Changes to a minibinder against the damage-inducible protein CinA

The target was the damage-inducible protein CinA from Alphaproteobacteria, possibly a single domain of it.

Target sequence: MKQLTQSAINLIEICKQKNLKIGTAESCTGGLISSIITSISGSSEVFELGYVTYSNQSKIDLLKVNYRDIQDYGAVSRVVCSQMSSNIISLHPNINLSIAVSGIAGPKSDDTKKEVGLVYVSVSLNKKTLCKEYKFGEIGRDNVRLNTSIEAFEISYELASQL

Starting minibinder sequence: MGDYSEEELEELIEEAEVDEDGLRLRLKAEEGEKFLSIDPENDRAILALDPDEAYPVNISDLSEEVKEEIRENEEDNPAKVMLIISEVINQ

Modelled complex:
Amino acid sequence: MKQLTQSAINLIEICKQKNLKIGTAESCTGGLISSIITSISGSSEVFELGYVTYSNQSKIDLLKVNYRDIQDYGAVSRVVCSQMSSNIISLHPNINLSIAVSGIAGPKSDDTKKEVGLVYVSVSLNKKTLCKEYKFGEIGRDNVRLNTSIEAFEISYELASQL
Amino acid sequence: MGDYSEEELEELIEEAEVDEDGLRLRLKAEEGEKFLSIDPENDRAILALDPDEAYPVNISDLSEEVKEEIRENEEDNPAKVMLIISEVINQ
Repeated sequence: MKQLTQSAINLIEICKQKNLKIGTAESCTGGLISSIITSISGSSEVFELGYVTYSNQSKIDLLKVNYRDIQDYGAVSRVVCSQMSSNIISLHPNINLSIAVSGIAGPKSDDTKKEVGLVYVSVSLNKKTLCKEYKFGEIGRDNVRLNTSIEAFEISYELASQL
Repeated sequence: MGDYSEEELEELIEEAEVDEDGLRLRLKAEEGEKFLSIDPENDRAILALDPDEAYPVNISDLSEEVKEEIRENEEDNPAKVMLIISEVINQ
């Protein structure tokens, strides 16, 4: 919790400094990322909106994820998660930094080929998109969601700091 | 942005798995997944060639030559794939 809150504070501070606006697309974290951001004083200067696209259809309808990519790769995949973050910027020109997460928090996996704790975190800054794969393992649903959120904030901070 | 030599691009195309209408391409990679996904209905394309990095573009921002290749709805065509990848990388 302390690391999570500190990572979010760091992100908010650099986004204020760099005049960046944040959008999120959450699946496995269920709104945790946006909840932590909005719990911090001053976040309204940088946080624009968040999607909780928990179902495959909501990813298609709201974020315009390619339906065929979900069929071929699954929702927990690099190709789908990258679209979740990059499409936010296309859909919302006032957003510069978008954070998307998709993964299997557990306790069971929906996919016989993908293990619990597999998570993709995708961050888009303008036209640049970075998508990382994590294999947290069976560390518990709450811990997968927590670690995903920490990594999302840290990747976002790193990308913003390079401006 | 990312730079690929002509030889590297040729290898990617040679190992590619392309769907029926050439709109989605899965590129084989030992350490990760490389792909090109083209979605004309949503005016989007996205290319991933390096681990972790992706290149999203609006199709409408691409050259008329590339947009015409996307519209032709042809089977797997190496020259088409090379042209699209080369332009997307340079956006």

All structures and all gains or losses in binding described here came from computation, and none was measured.

Design 1 made the change S37T in the binder's third strand, where the serine hydrogen-bonded to the target's N66 and D69. The change was predicted to be severely damaging, and the binder could no longer be placed reliably on the target. Threonine keeps the hydroxyl but adds a methyl group, which may have crowded the site or turned the hydroxyl away from its partners. The starting sequence remained the working design.

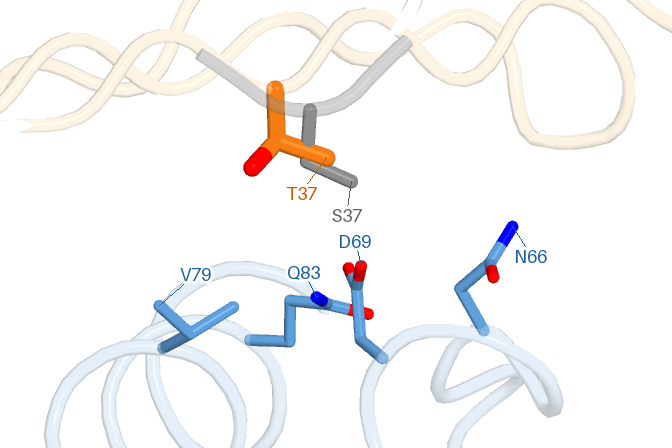
The binder's S37T with target residues N66, D69, V79 and Q83, showing the old side chain in gray, the new one in orange and the target's residues in blue. Dashes in these pictures mark polar contacts in a single prediction; the text follows the consensus of the predictions, so the two can differ.

Design 2 combined D21G/R44N. The binder's D21, in a loop, only grazed the target's R68, while R44, in the fourth strand, hydrogen-bonded to the target's N87 and the backbone of S86 and lay against S90. The modelled interface improved. G21 made glancing contact with the target's N66 and R68, and N44 just reached N87. Elsewhere, the binder's E33 now met the target's R78 and hydrogen-bonded to its backbone, and E53 settled against K128. A small shift in seating may have outweighed the lost arginine bonds, though neither change could be credited alone. Both were carried into the working design.

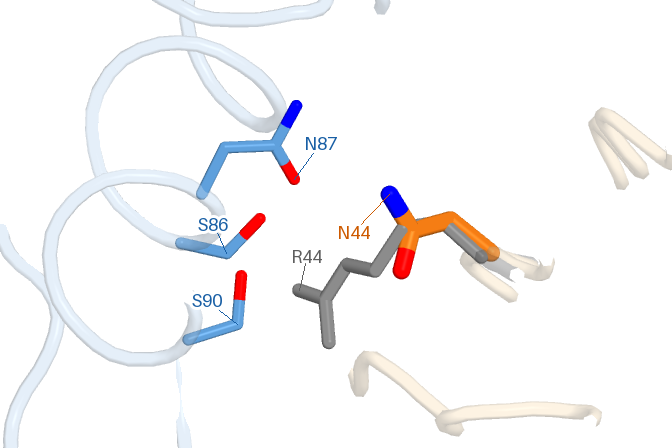
The binder's R44N with target residues S86, N87 and S90.

Design 3 tried I46T in the fourth strand, where the isoleucine rested against S82 on a target helix. The modelled interface deteriorated sharply, leaving no dependable binding arrangement, and the change was dropped. Threonine is branched like isoleucine but smaller and more polar, so the position probably needed a larger nonpolar surface to cover this part of the helix.

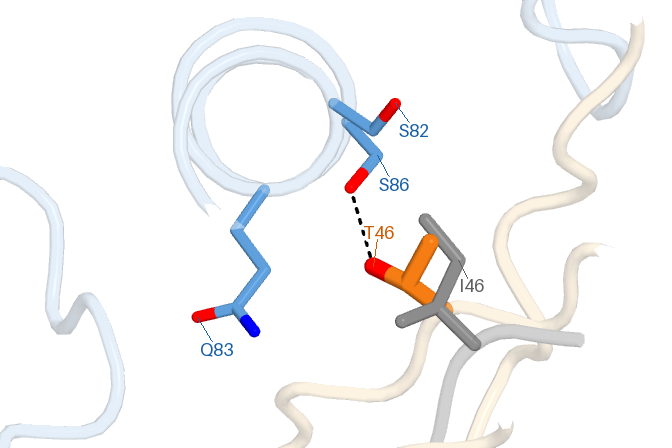
The binder's I46T with target residues S82, Q83 and S86.

Design 4 paired L25K/D52E. The binder's L25, in the second strand, only brushed the target's Y73. D52, in a loop, formed a salt bridge with the target's R78, hydrogen-bonded backbone to backbone with C131 and touched K132. Together the changes were predicted to be highly damaging, with no credible complex, and were set aside. A lysine in place of a strand leucine could have disturbed the binder's core, or the longer acid could have fitted poorly, and this design could not separate the two.

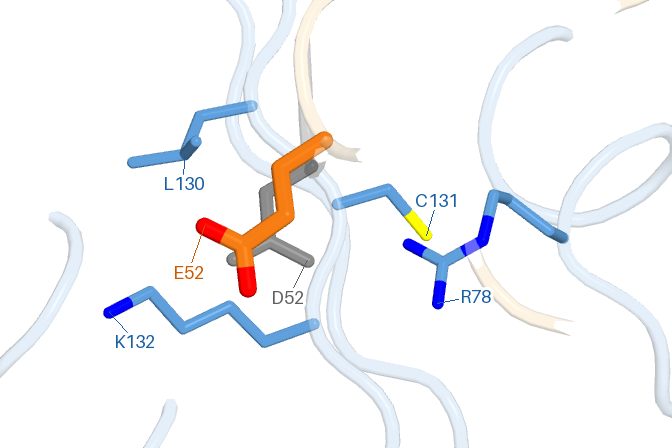
The binder's D52E with target residues R78, L130, C131 and K132.

In design 5 the changes were R24K/D39Q. The binder's R24, in the second strand, made a salt bridge with the target's D72 and lay along R68 despite their like charges. D39, in the third strand, touched the target's N66. The modelled interface deteriorated badly and the binder's position became uncertain, so neither change was kept. Lysine preserves the charge but lacks arginine's flat, multiply hydrogen-bonding tip, while glutamine lengthens and neutralizes the aspartate. Either difference could have been responsible.

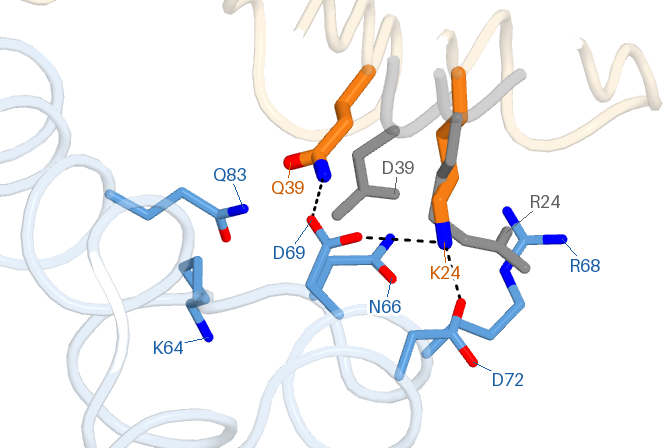
The binder's R24K/D39Q with target residues K64, N66, R68, D69, D72 and Q83.

Design 6 introduced E41G/I46E, replacing a loop glutamate that had no steady contact with the target and the isoleucine that covered the target's S82. This pair was predicted to be very damaging, gave no trustworthy placement and was discarded. A charge on a partly buried surface would be costly, which agreed with the threonine result at position 46, although a more flexible loop at G41 may also have contributed.

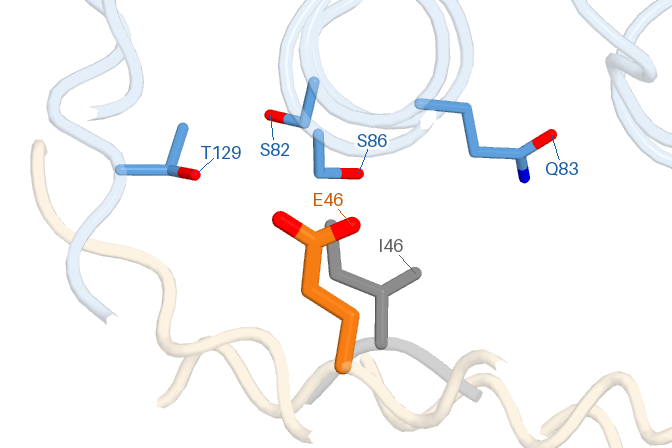
The binder's I46E with target residues S82, Q83, S86 and T129.

Design 7 made E33R/D52S, changing two loop acids that both met the target's R78. E33 lay against that arginine and hydrogen-bonded to its backbone, while D52 formed the salt bridge with it and also contacted C131 and K132. A steep deterioration of the modelled interface followed, with no reliable complex, and the working design stayed as it was. Removing both negative charges and adding a positive one near R78 plausibly turned attraction into repulsion, but the share of each change was unknown.

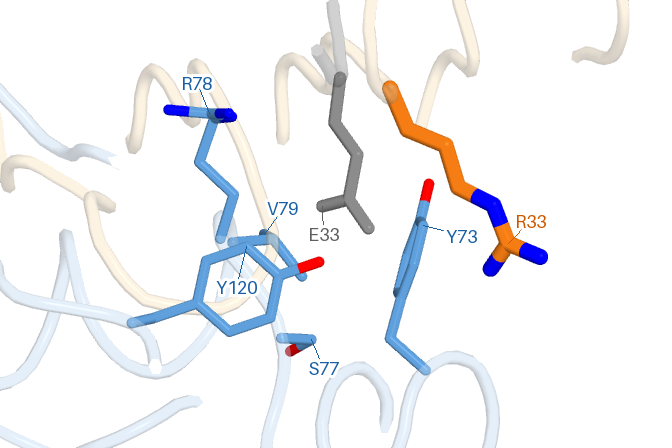
The binder's E33R, with the variant laid onto the earlier design's pose, beside target residues Y73, S77, R78, V79 and Y120.

Design 8 took D52E alone, lengthening the acid that bridged to the target's R78 and sat against C131 and K132. The change was predicted to be advantageous and joined the working design. E52 kept the backbone hydrogen bond with C131 and the contact with K132 but lost the salt bridge, while the backbone of the binder's P51 gained a hydrogen bond to R78. The extra length may have let the loop present its backbone to the arginine. The result also pointed to L25K, alone or in combination, as the likely problem in design 4.

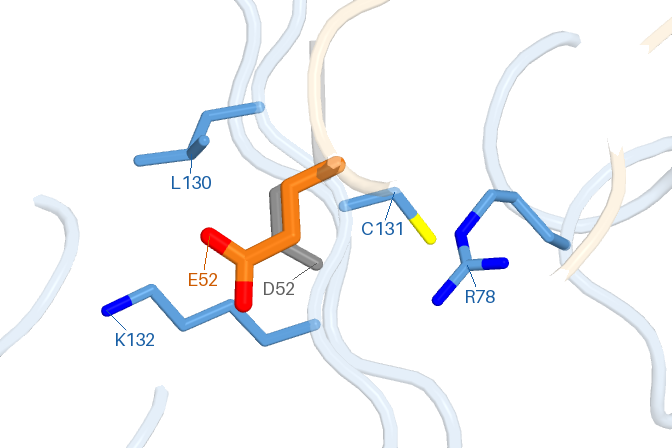
The binder's D52E with target residues R78, L130, C131 and K132.

Design 9 combined S37P/Y55F. In the working design S37 hydrogen-bonded to the target's D69, and Y55, in the fifth strand, lay against K128. The predicted damage was severe, with no well-defined complex, and both changes were left behind. Proline removes the hydroxyl and the backbone NH and generally fits poorly within a strand. It was the likelier cause, given the response to threonine here, but the loss of the tyrosine hydroxyl was not tested separately.

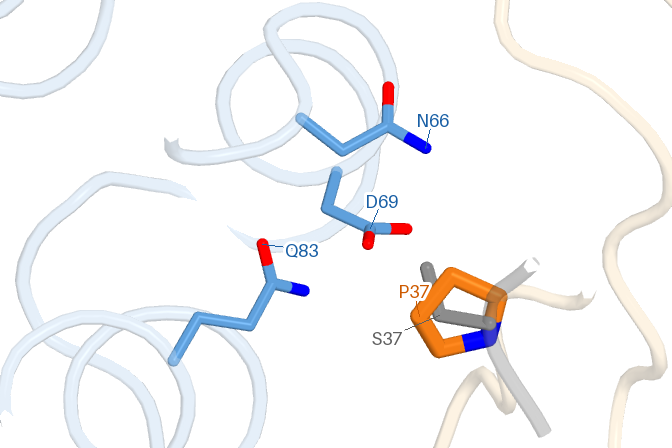
The binder's S37P, with the variant laid onto the earlier design's pose, beside target residues N66, D69 and Q83.

Design 10 tested D39M at the aspartate that touched the target's N66. The modelled interface deteriorated, and the aspartate was retained. M39 reached to the target's Q83 instead, while the binder's N42 gained hydrogen bonds to N87 and S90 and E33 met Y73. These new contacts evidently did not compensate, perhaps because a short acid suited the polar patch around the target's K64 and N66 better than a long nonpolar side chain.

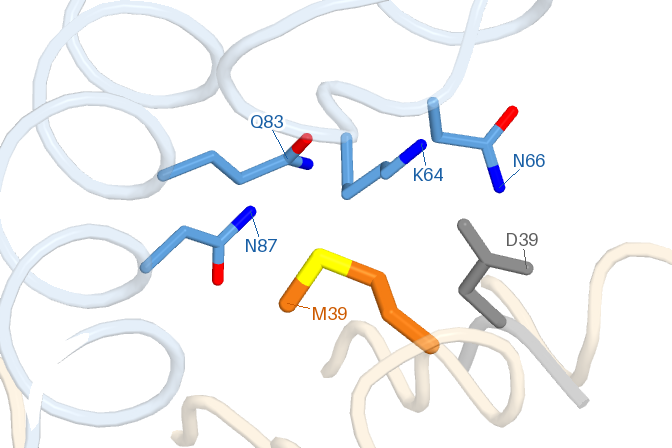
The binder's D39M with target residues K64, N66, Q83 and N87.

Design 11 made N42M in the loop between the third and fourth strands, where the asparagine touched the target's K64. It was predicted to be damaging and was not kept. M42 found no steady partner, and the binder lost its D19 contact with the target's R68 and its D39 contact with N66, although the G21 backbone gained a hydrogen bond to N66 and N44 gained one to S90. Asparagine often stabilizes turns, so it may have helped hold this edge of the binder in place.

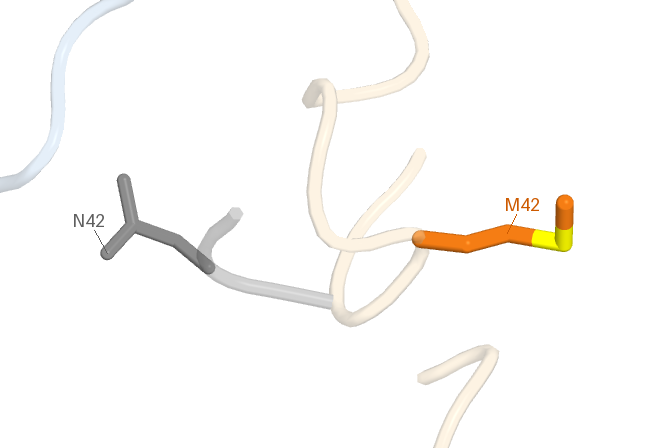
The binder's N42M, with the old binder laid onto the new pose and no target residue close enough to be drawn.

Design 12 changed V66I/E87N in the binder's second and third helices, where neither residue had steady contact with the target. The modelled interface improved, and the pair entered the working design. The new residues also stayed clear of the target, so the contacts did not explain the gain. An effect on the binder's own fold or charge was possible, but could not be assigned to either change.

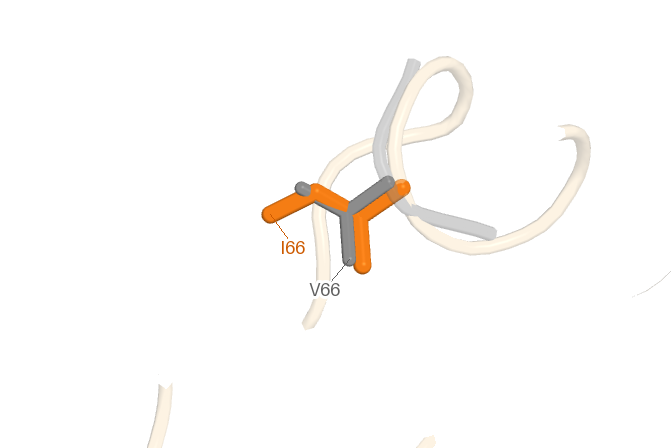
The binder's V66I, with no target residue close enough to be drawn.

Design 13 reversed a charge with D3K, in a loop near the binder's N-terminus that made no lasting target contact. The change was predicted to be tolerated, with no clear gain, and was not adopted. K3 likewise had no partner, as suited a position of little influence, though the binder's S37 regained its hydrogen bond to the target's N66.

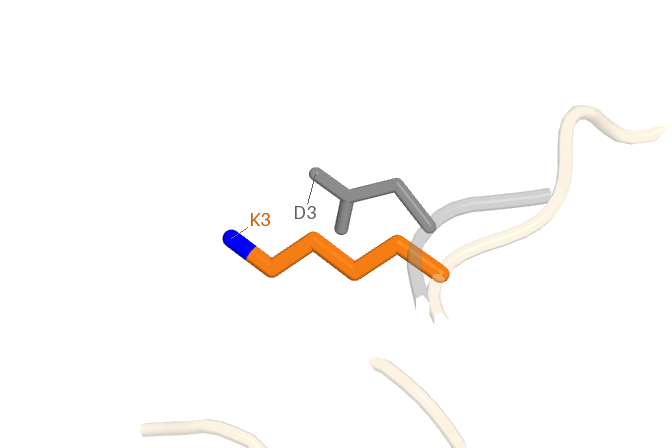
The binder's D3K, with no target residue close enough to be drawn.

Design 14 used D3K/N44R, joining that same distant change to a return of arginine at position 44, where the asparagine only skimmed the target's K64, N87 and S90. The modelled interface came out about the same, so the working design stood. R44 hydrogen-bonded to the target's S86 and N87 and lay against S90. The binder's S37, I46 and A54 also gained contacts with N66, Q83 and T129, respectively, but E33 and P51 lost their hold on R78. Since D3K alone had made little difference, the arginine appeared to trade contacts in one region for those in another. This hinted that D21G had mattered in design 2, although the background had since changed.

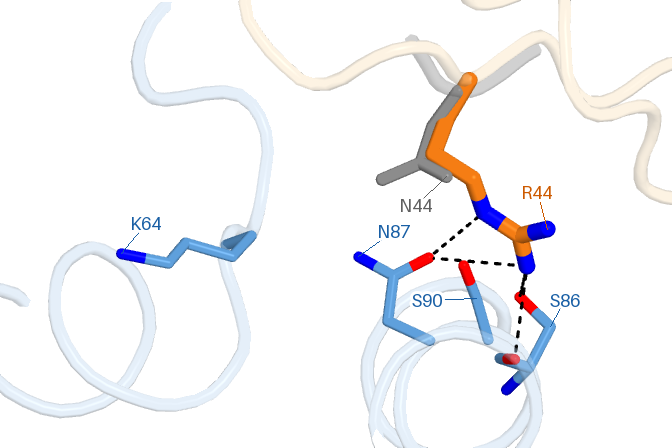
The binder's N44R with target residues K64, S86, N87 and S90.

Design 15 made M82L in the binder's third helix, at a residue without steady target contact. The change was predicted to be damaging and was dropped. L82 also stayed off the target, while the binder's F35 gained contact with R78 and A54 with T129. The contacts did not account for the loss, but a branched leucine may have fitted the binder's interior less well than the flexible methionine.

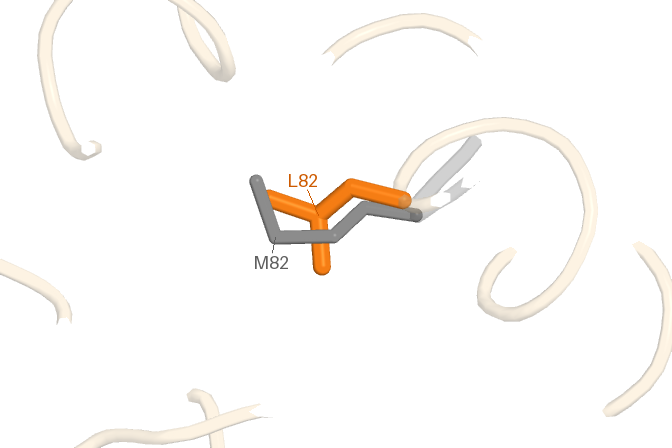
The binder's M82L, with no target residue close enough to be drawn.

Design 16 paired D19E/F35S. The binder's D19, in a loop, lay against the target's R68 and formed a salt bridge with it, and F35, in the third strand, covered V79. The modelled interface deteriorated drastically, no convincing arrangement remained, and the pair was not kept. Losing an aromatic ring over a nonpolar target residue seemed a greater disturbance than lengthening an acid, though the two came together.

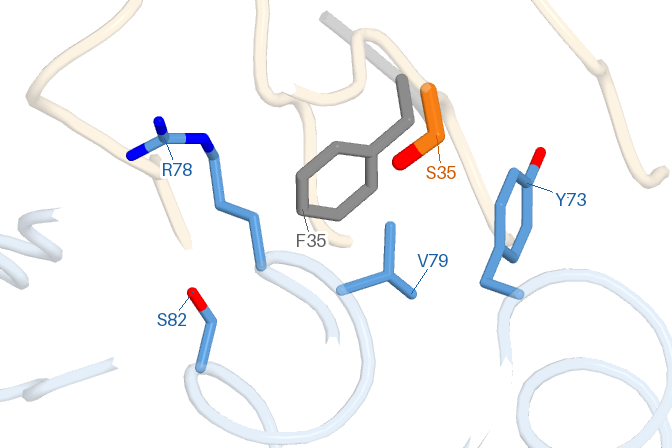
The binder's F35S with target residues Y73, R78, V79 and S82.

Design 17 made F35A alone, again removing the ring from the target's V79. This was predicted to be severely damaging, and the phenylalanine stayed. A complex was still modelled, but A35 touched the target's Y73 instead. The binder's L25 backbone and S37 gained hydrogen bonds to Y73 and N66, and E33 met S77, while Y55 and P56 lost their contacts with K128 and K127. The binder apparently shifted away from the target's strand once the ring was gone, which suggested that F35S could have been enough to cause the loss in design 16.

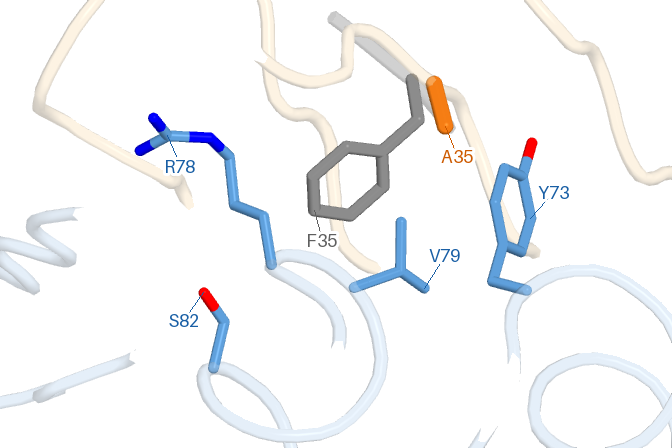
The binder's F35A with target residues Y73, R78, V79 and S82.

The best sequence overall was design 12, which carried D21G/R44N/D52E/V66I/E87N. It was predicted to be far better than the start, and its interface was modelled with confidence.

Final minibinder sequence: MGDYSEEELEELIEEAEVDEGGLRLRLKAEEGEKFLSIDPENDNAILALDPEEAYPVNISDLSEEIKEEIRENEEDNPAKVMLIISNVINQ

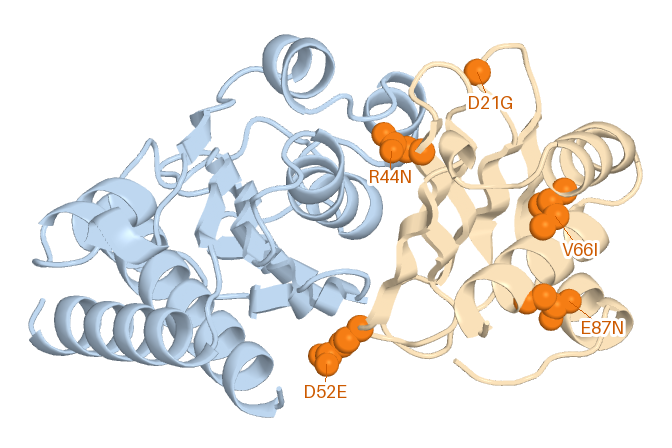
The whole final complex, with the target in pale blue, the binder in pale orange and the side chains that differ from the start as orange spheres.

The predictions favored a binder that laid its sheet across the target's helices, with a large aromatic side chain at position 35 over the target's V79, a bulky nonpolar one at 46 over S82, and a serine at 37 bonding to D69. Single changes that shrank F35, made I46 smaller and polar, or added a methyl to S37 were all strongly disfavored. Along the target's strand, the favored design paired the backbones of E52 and A54 with C131 and T129, set E53 and Y55 against K128, and surrounded the target's R78 with E33 and backbone hydrogen bonds from residues 50 to 53. Glutamate was preferred to aspartate at 52, even without the salt bridge.

At the polar edge, the predictions favored the short D39 and N42 over methionine beside the target's N66 and K64. They also supported keeping D19 against the target's R68, R24 against D69 and D72, leucine at 25 and an acid at 33, though these were changed only in pairs. Positions 3 and 44 had some latitude, whereas the binder's helices affected the result without steadily touching the target, with methionine preferred to leucine at 82. Added contacts alone were a poor guide, since several designs gained them and were still predicted to bind less well.